Mutational analysis of a minibinder against a DUF1905 domain-containing protein

The target was a DUF1905 domain-containing protein.

Target sequence: MNFEFDSEIKMLEGKMKWKVIYFPYSVQELFNTSGKIPVQISVDGHKFEHTLLPSKNGHYLVYNEFIRREVRKELGDQLHVVLTKCEEKREVTVPDNILQTLEDHQLLDQFLGQPDYIKREQLNHIELAKKDETKNNRILALMKKLKEK

Starting binder sequence: SVEDFDLEDPYNILDAALKAKIDKGGDEAKEAKETLKQFDAFVEDLGRSDGSEAIEELAQLFSKVSAEDIEAGAKKEKASAKARKTVVDYFTKQ

This is the structural model for those sequences.
């Protein structure tokens, strides 16, 4: 079931200052839950995997760097969103170069044994690097942290 | 599970708890200042990704903050009864 809407990029109220896309429908009425919802979305025709997060002002999507790189819009701009609820929790996908590097250093099992949320954050941190040097340094930092375990 | 509460609540309570430790001074203030830097950088990085695992990752920072400090932060922020209960129940396992 697809949900289609236009939404303005807004700032969360309060101190966190995240840029967000509010979902204009009641998650409780649509999905019979008040918690976070894994989703697939299209933003201005570009596809992403994402999560609806709860707040006092309704559920929202973080307008993250992966989306911004594709749509190149800023706070206050309007987006066209198509959203579908996922039935299952997404598996953590390790990019091939990172997987090979961890395997070559005998750290892949240590990485895979971590909770999914840690693995996702570590991979996102590496993938958000704009320069190859920064990306490589973040991979090295990950390996150092895994060796300390 | 804790997936149904507003992320702003634990953020505000943790921020206030760490700042209260800084105000006390001493060795704990130095450690709290470093933890606050890590917390701020972590929250900023979450805003560049999808934020879906933020609660689980915030729990790591709570392992370094006492229940007393968490209660002080919740009082300082005048957190709602729901927000205070959620943060205390989920994060005060030390």
């Amino acid at each position: 079931m697809n949900f289609e809407f236009d939404s303005e990029i807004k700032m969360l109220e309060g101190k966190m200052k995240w840029k967000v896309i509010y979902f204009p429908y009641s998650v409780q009425e649509l999905f019979n839950t008040s918690g976070k919802i894994p989703v697939q979305i299209s933003v201005d025709g570009h596809k992403f995997e994402h999560t609806l997060l709860p707040s006092k002002n309704g559920h929202y999507l973080v307008y993250n760097e992966f989306i911004r790189r594709e749509v190149r819009k800023e706070l206050g701009d309007q987006l066209h969103v198509v959203l579908t609820k996922c039935e299952e929790k997404r598996e953590v996908t390790v990019p091939d170069n990172i997987l090979q590097t961890l395997e070559d250093h005998q750290l892949l099992d240590q990485f895979l044994g971590q909770p999914d949320y840690i693995k996702r954050e570590q991979l996102n941190h590496i993938e958000l690097a704009k320069k190859d040097e920064t990306k490589n340094n973040r991979i090295l930092a990950l390996m150092k942290k895994l060796k300390e375990k | 599970s804790v997936e149904d509460f507003d992320l702003e609540d634990p953020y505000n309570i943790l921020d206030a708890a760490l700042k209260a430790k800084i105000d006390k001074g001493g060795d704990e203030a130095k450690e709290a200042k470093e933890t606050l830097k890590q917390f701020d950088a972590f929250v900023e990085d979450l805003g560049r990704s999808d934020g879906s695992e933020a609660i689980e990752e915030l729990a790591q920072l709570f392992s370094k903050v006492s229940a007393e400090d968490i209660e002080a932060g919740a009082k300082k922020e005048k957190a709602s009864a729901k927000a205070r209960k959620t943060v205390v129940d989920y994060f005060t396992k030390q």

All structures and outcomes described here were computed rather than measured.

(1) E8V+V43F was predicted to be affinity-reducing. In the starting binder, E8 in helix 1 lay against target M16, while V43 in helix 2 contacted target M16 and W18 and hydrogen-bonded to W18 through its backbone. The variant could not be placed reliably on the target, so its contacts were unknown. Both mutations altered neighbours of M16, but neither could be blamed alone. The starting design remained the incumbent.

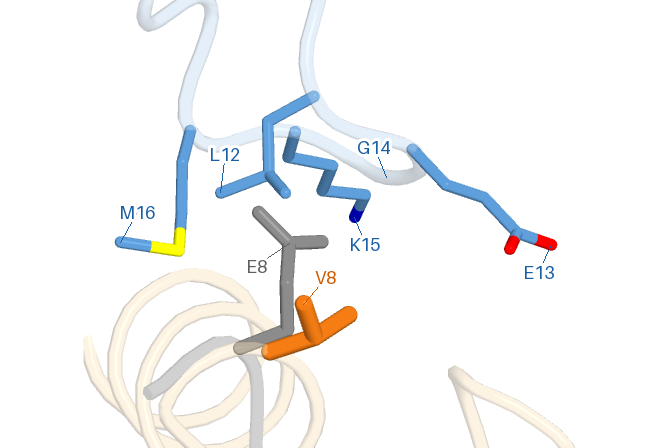
Binder mutation E8V beside target L12 to M16, with the old side chain in gray, the new one in orange and target residues in blue. Only one of the repeated predictions is pictured each time, with dashes for its possible hydrogen bonds; the description keeps to bonds found in a majority of the models.

(2) The E8D mutation severely compromised predicted affinity for the target and was discarded. Glutamate had reached target M16, whereas the aspartate variant had no dependable binding geometry. Because aspartate keeps the charge but is one methylene shorter, the result suggested that reach mattered here and that negative charge alone was insufficient.

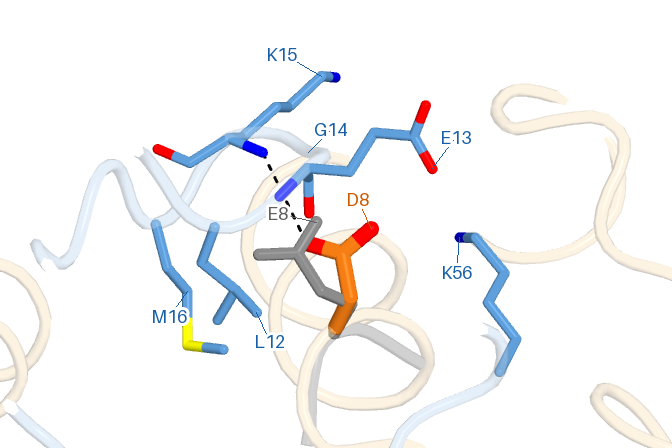
Binder mutation E8D with target L12 to M16 and K56.

(3) Predicted affinity for the target improved after D45E. Binder D45, in helix 2, had only grazed target H125; E45 hydrogen-bonded to it and packed against both H125 and L128. The extra methylene probably brought the carboxylate within bonding distance while adding surface for packing. Elsewhere, binder R48 gained contact with target L128, and binder E8 with target G14 and the K15 backbone. This variant became the incumbent.

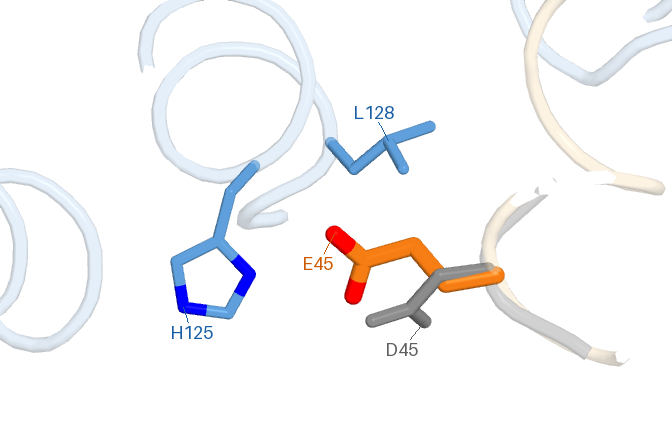
Binder mutation D45E with target H125 and L128.

(4) In mutant V43E+E77I, modelled binding was diminished, and the incumbent stood. Binder E43 only skimmed target K17 and W18, without valine's packing or backbone hydrogen bond, and I77 gave up a loop salt bridge to target K15. Binder E8 also exchanged its contacts for a hydrogen bond to the backbone of target E13, and binder K19 came near the similarly charged target K15. Placing a carboxylate beside a nonpolar patch and removing an ion pair were both plausible costs.

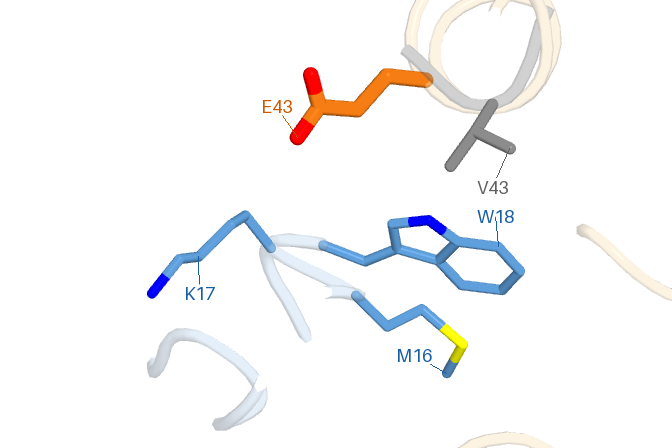
Binder mutation V43E with target M16, K17 and W18.

(5) D6S+E8W was computed to be strongly affinity-reducing and was dropped. Binder loop residue D6 had rested on target S55 and held target K56 by a salt bridge and a hydrogen bond to its backbone, while binder E8 had engaged target G14, K15 and M16. No trustworthy complex emerged for the variant. Serine cannot form the salt bridge, and tryptophan is far bulkier than glutamate, but their effects were not separated.

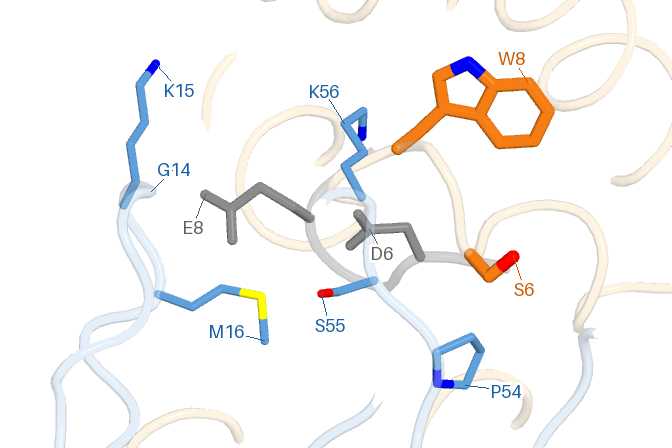
Binder mutations D6S+E8W, laid onto the earlier design's pose, with target G14 to M16 and P54 to K56.

(6) The V43L mutation greatly compromised predicted affinity and was not retained. Binder L43 kept the backbone hydrogen bond to target W18 but no longer packed against M16 or W18. Binder D6 also lost its salt bridge to target K56, and binder E8 its contact with target G14. Hydrophobicity alone thus seemed inadequate; the site probably suited the compact, β-branched shape of valine.

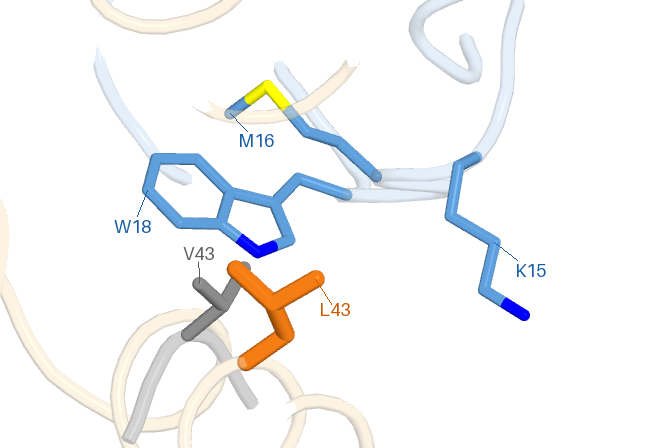
Binder mutation V43L with target K15, M16 and W18.

(7) Expected affinity fell sharply after G51W+A54F, leaving the incumbent in place. Binder G51, in a loop, had lightly brushed target W18 and L53, and A54, in helix 3, had made no persistent target contact. Two large aromatic groups may have crowded the interface or disturbed the binder's fold, but the variant's placement was too uncertain to tell.

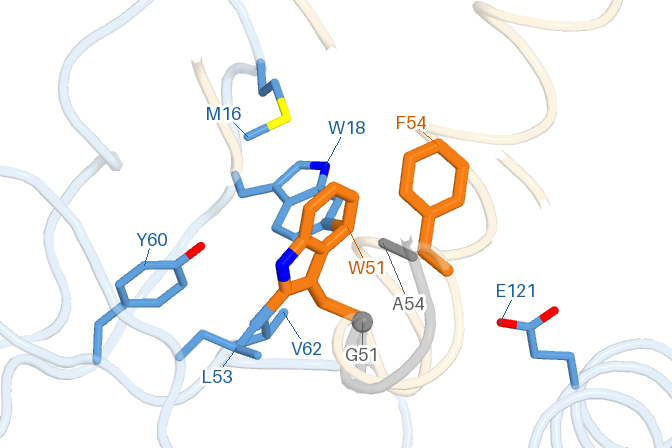
Binder mutations G51W+A54F with target M16, W18, L53, Y60, V62 and E121.

(8) Mutant E45Y+G51V showed greatly diminished binding in the prediction and was set aside. It replaced the binder glutamate that engaged target H125 and L128 and added a branched side chain near target W18 and L53. Loss of the glutamate's hydrogen bond was a plausible cause, although, with two mutations and no reliable model of the complex, this remained conjecture.

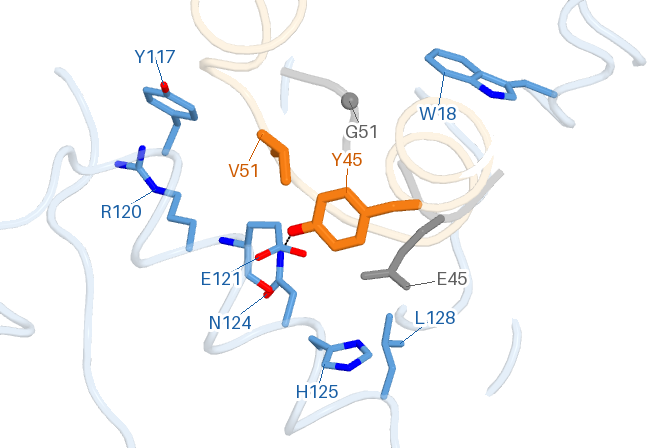
Binder mutations E45Y+G51V with target W18, Y117, R120, E121, N124, H125 and L128.

(9) D4E+E53D was predicted to be affinity-enhancing. In the binder's N-terminal loop, E4 lay against target S34, whereas D4 had hydrogen-bonded to the backbone of target G35. Binder loop residue D53 kept the contact with target Y117 and formed a salt bridge to R120, which E53 had made in the starting design but not in the incumbent. The shorter acid may have met the arginine more favorably, though its contribution was not isolated. Binder V43 lost contact with target M16. Both mutations were carried forward with D45E.

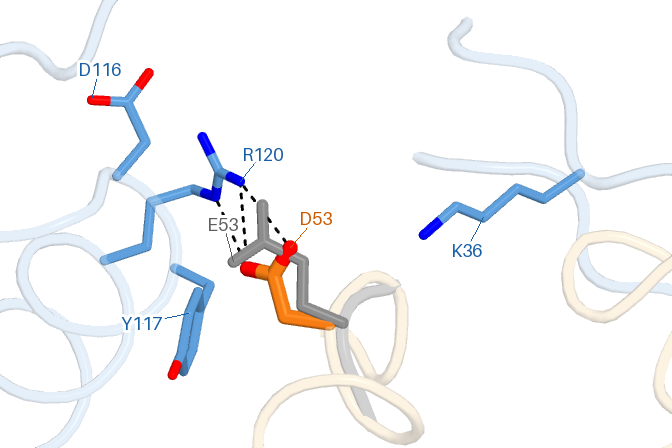
Binder mutation E53D with target K36, D116, Y117 and R120.

(10) The E8N+R48H mutations compromised modelled affinity, and neither was kept. Binder N8 hydrogen-bonded to the backbone of target E13 in place of glutamate's contacts with G14, K15 and M16. In helix 2, binder H48 preserved the backbone bond to target E65 and the packing on L128, while removing a like-charge approach to R69. Binder D50 gained a hydrogen bond to target T51. The contacts made position 8 the likelier source of the loss, without proving it.

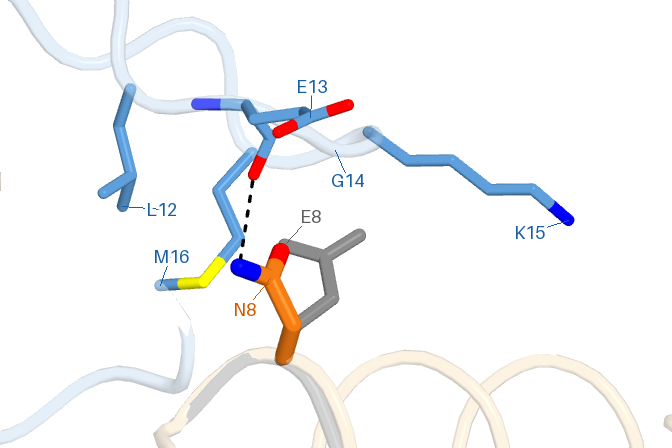
Binder mutation E8N with target L12 to M16.

(11) Predicted affinity was essentially unchanged after G51V+S52Y, so the incumbent was retained. Binder V51 packed against target L53, which glycine had only brushed. Binder Y52 kept serine's backbone bond to target K36 and contact with T51, and added packing on K36, R90 and R120. Neighbouring residues gained interactions too, including a salt bridge from binder D53 to target K36. The contacts did not explain why this larger interface brought no benefit. Valine was nonetheless tolerated at position 51 in this setting, which cast more suspicion on E45Y in variant 8.

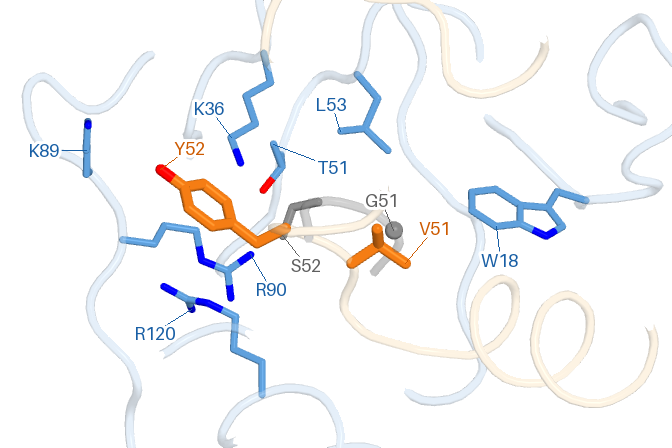
Binder mutations G51V+S52Y with target W18, K36, T51, L53, R90 and R120.

(12) In mutant F5R+E56G, computed binding was greatly diminished, and the pair was rejected. Binder F5 had scarcely reached target P54, and R5 lay against G35 instead. Nearby, binder E3 lost its backbone bond and packing with target K36, while E4 left target S34 to pair with that lysine. In helix 3, G56 lost glutamate's salt bridge to target K36 and most of its contact with Y117. Glycine also tends to destabilize helices, so either the rearranged N-terminus or a weakened helix 3 could have contributed.

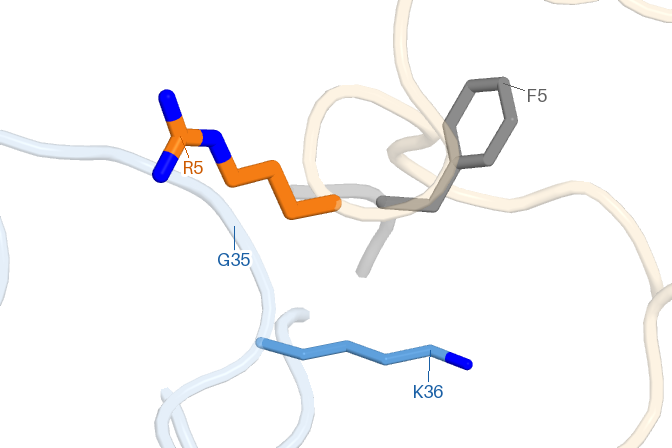
Binder mutation F5R with target G35 and K36, the old binder laid onto the new pose.

(13) E8D, now made in the updated incumbent, was predicted to be affinity-reducing and was again discarded. Binder D8 made only glancing contact with target G14, K15, M16 and K56, where glutamate had packed on G14 and M16 and bonded to the K15 backbone. New contacts from binder N12 to target K15 and from binder V43 to target M16 evidently did not compensate. This supported the earlier inference that position 8 needed glutamate's length.

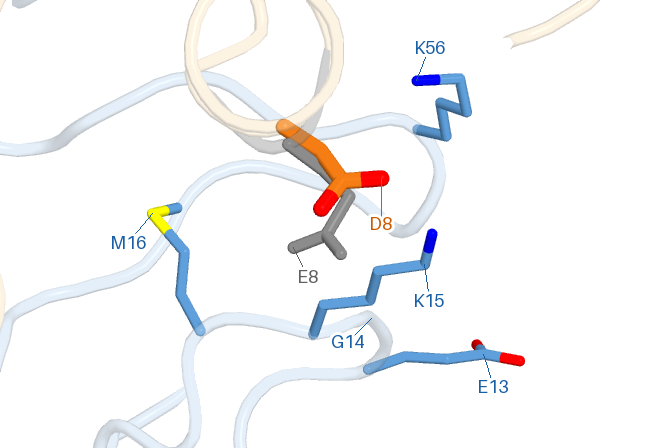
Binder mutation E8D with target E13 to M16 and K56.

(14) The F5M+E57V mutations boosted predicted affinity for the target. Binder M5, like phenylalanine, hardly touched target P54. In helix 3, E57 had packed against target Y117 and E121, placing two carboxylates close together, whereas V57 merely grazed Y117. A similar approach between binder E45 and target E121 also disappeared. Binder D15 gained a salt bridge to target K15 and binder D50 a hydrogen bond to target T51, although binder E3 lost its packing on target K36. Relief of repulsion was a plausible explanation, but a role for M5 could not be excluded. The variant became the incumbent.

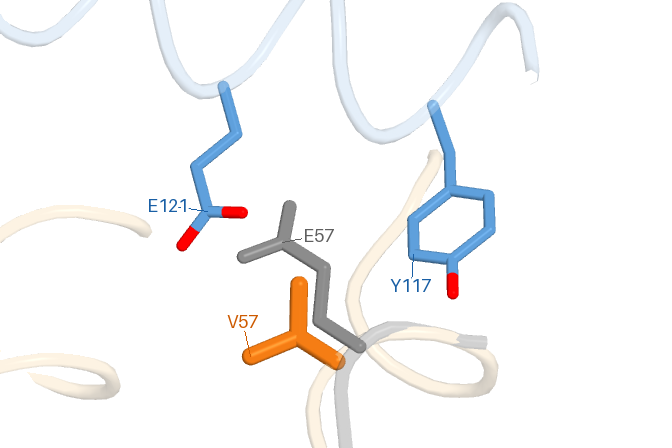
Binder mutation E57V with target Y117 and E121.

(15) Modelled affinity was reduced after G51D, which was not adopted. Binder D51 packed against target V62, which glycine had barely reached, but its neighbours lost ground: D50 lost its contacts with target H50 and T51, and S52 its packing on T51. Gains at binder E3 and E8 apparently did not offset this. Since valine had been tolerated here alongside S52Y, aspartate's charge or its effect on loop geometry seemed a likelier cause than size alone.

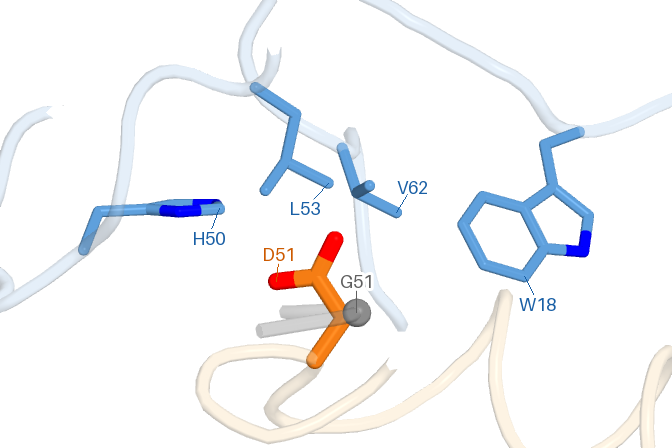
Binder mutation G51D with target W18, H50, L53 and V62.

The best design overall was variant 14, which carried D4E+F5M+D45E+E53D+E57V. It was predicted to bind far better than the starting design, and its interface was modelled with confidence.

Final binder sequence: SVEEMDLEDPYNILDAALKAKIDKGGDEAKEAKETLKQFDAFVEELGRSDGSDAIEVLAQLFSKVSAEDIEAGAKKEKASAKARKTVVDYFTKQ

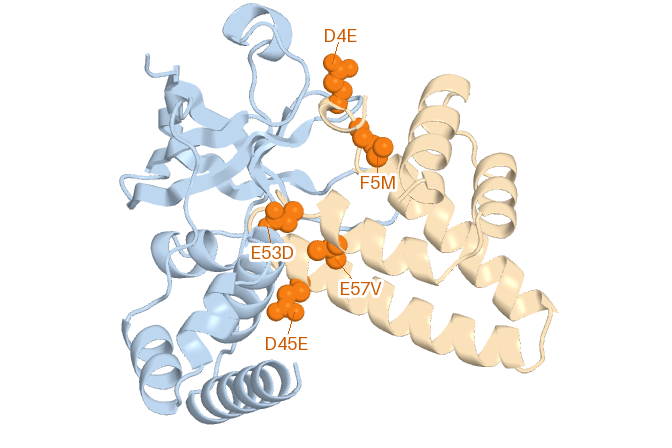
The whole final complex, with the target in pale blue, the binder in pale orange and side chains that differ from the start as orange spheres.

Taken together, the predictions favored a close fit around target K15, M16 and W18. Binder L7 and Y11 supplied packing and D15 a salt bridge, while glutamate at position 8 and valine at position 43 were preferred in every comparison. Along the target's helical face, the favored side chains were a long acid at binder position 45 for H125 and L128, an aspartate at 53 for R120, and an uncharged residue at 57 near E121, the last two inferred from paired mutations. Binder E56 and Q60 lay against target Y117. Binder aspartates D6 and D50 paired with target K56 and R90, respectively, and backbone hydrogen bonds tied binder E3 and S52 to target K36, R48 to target E65, and S49 to target N64.

The predictions disfavored shortening binder E8, enlarging V43 and placing aspartate at position 51. On the weaker evidence of paired mutations, they also disfavored removing the acids at positions 6, 45 or 56 and introducing large aromatics at 51 and 54 together. Side-chain length, shape and charge appeared to count for more than added contact alone.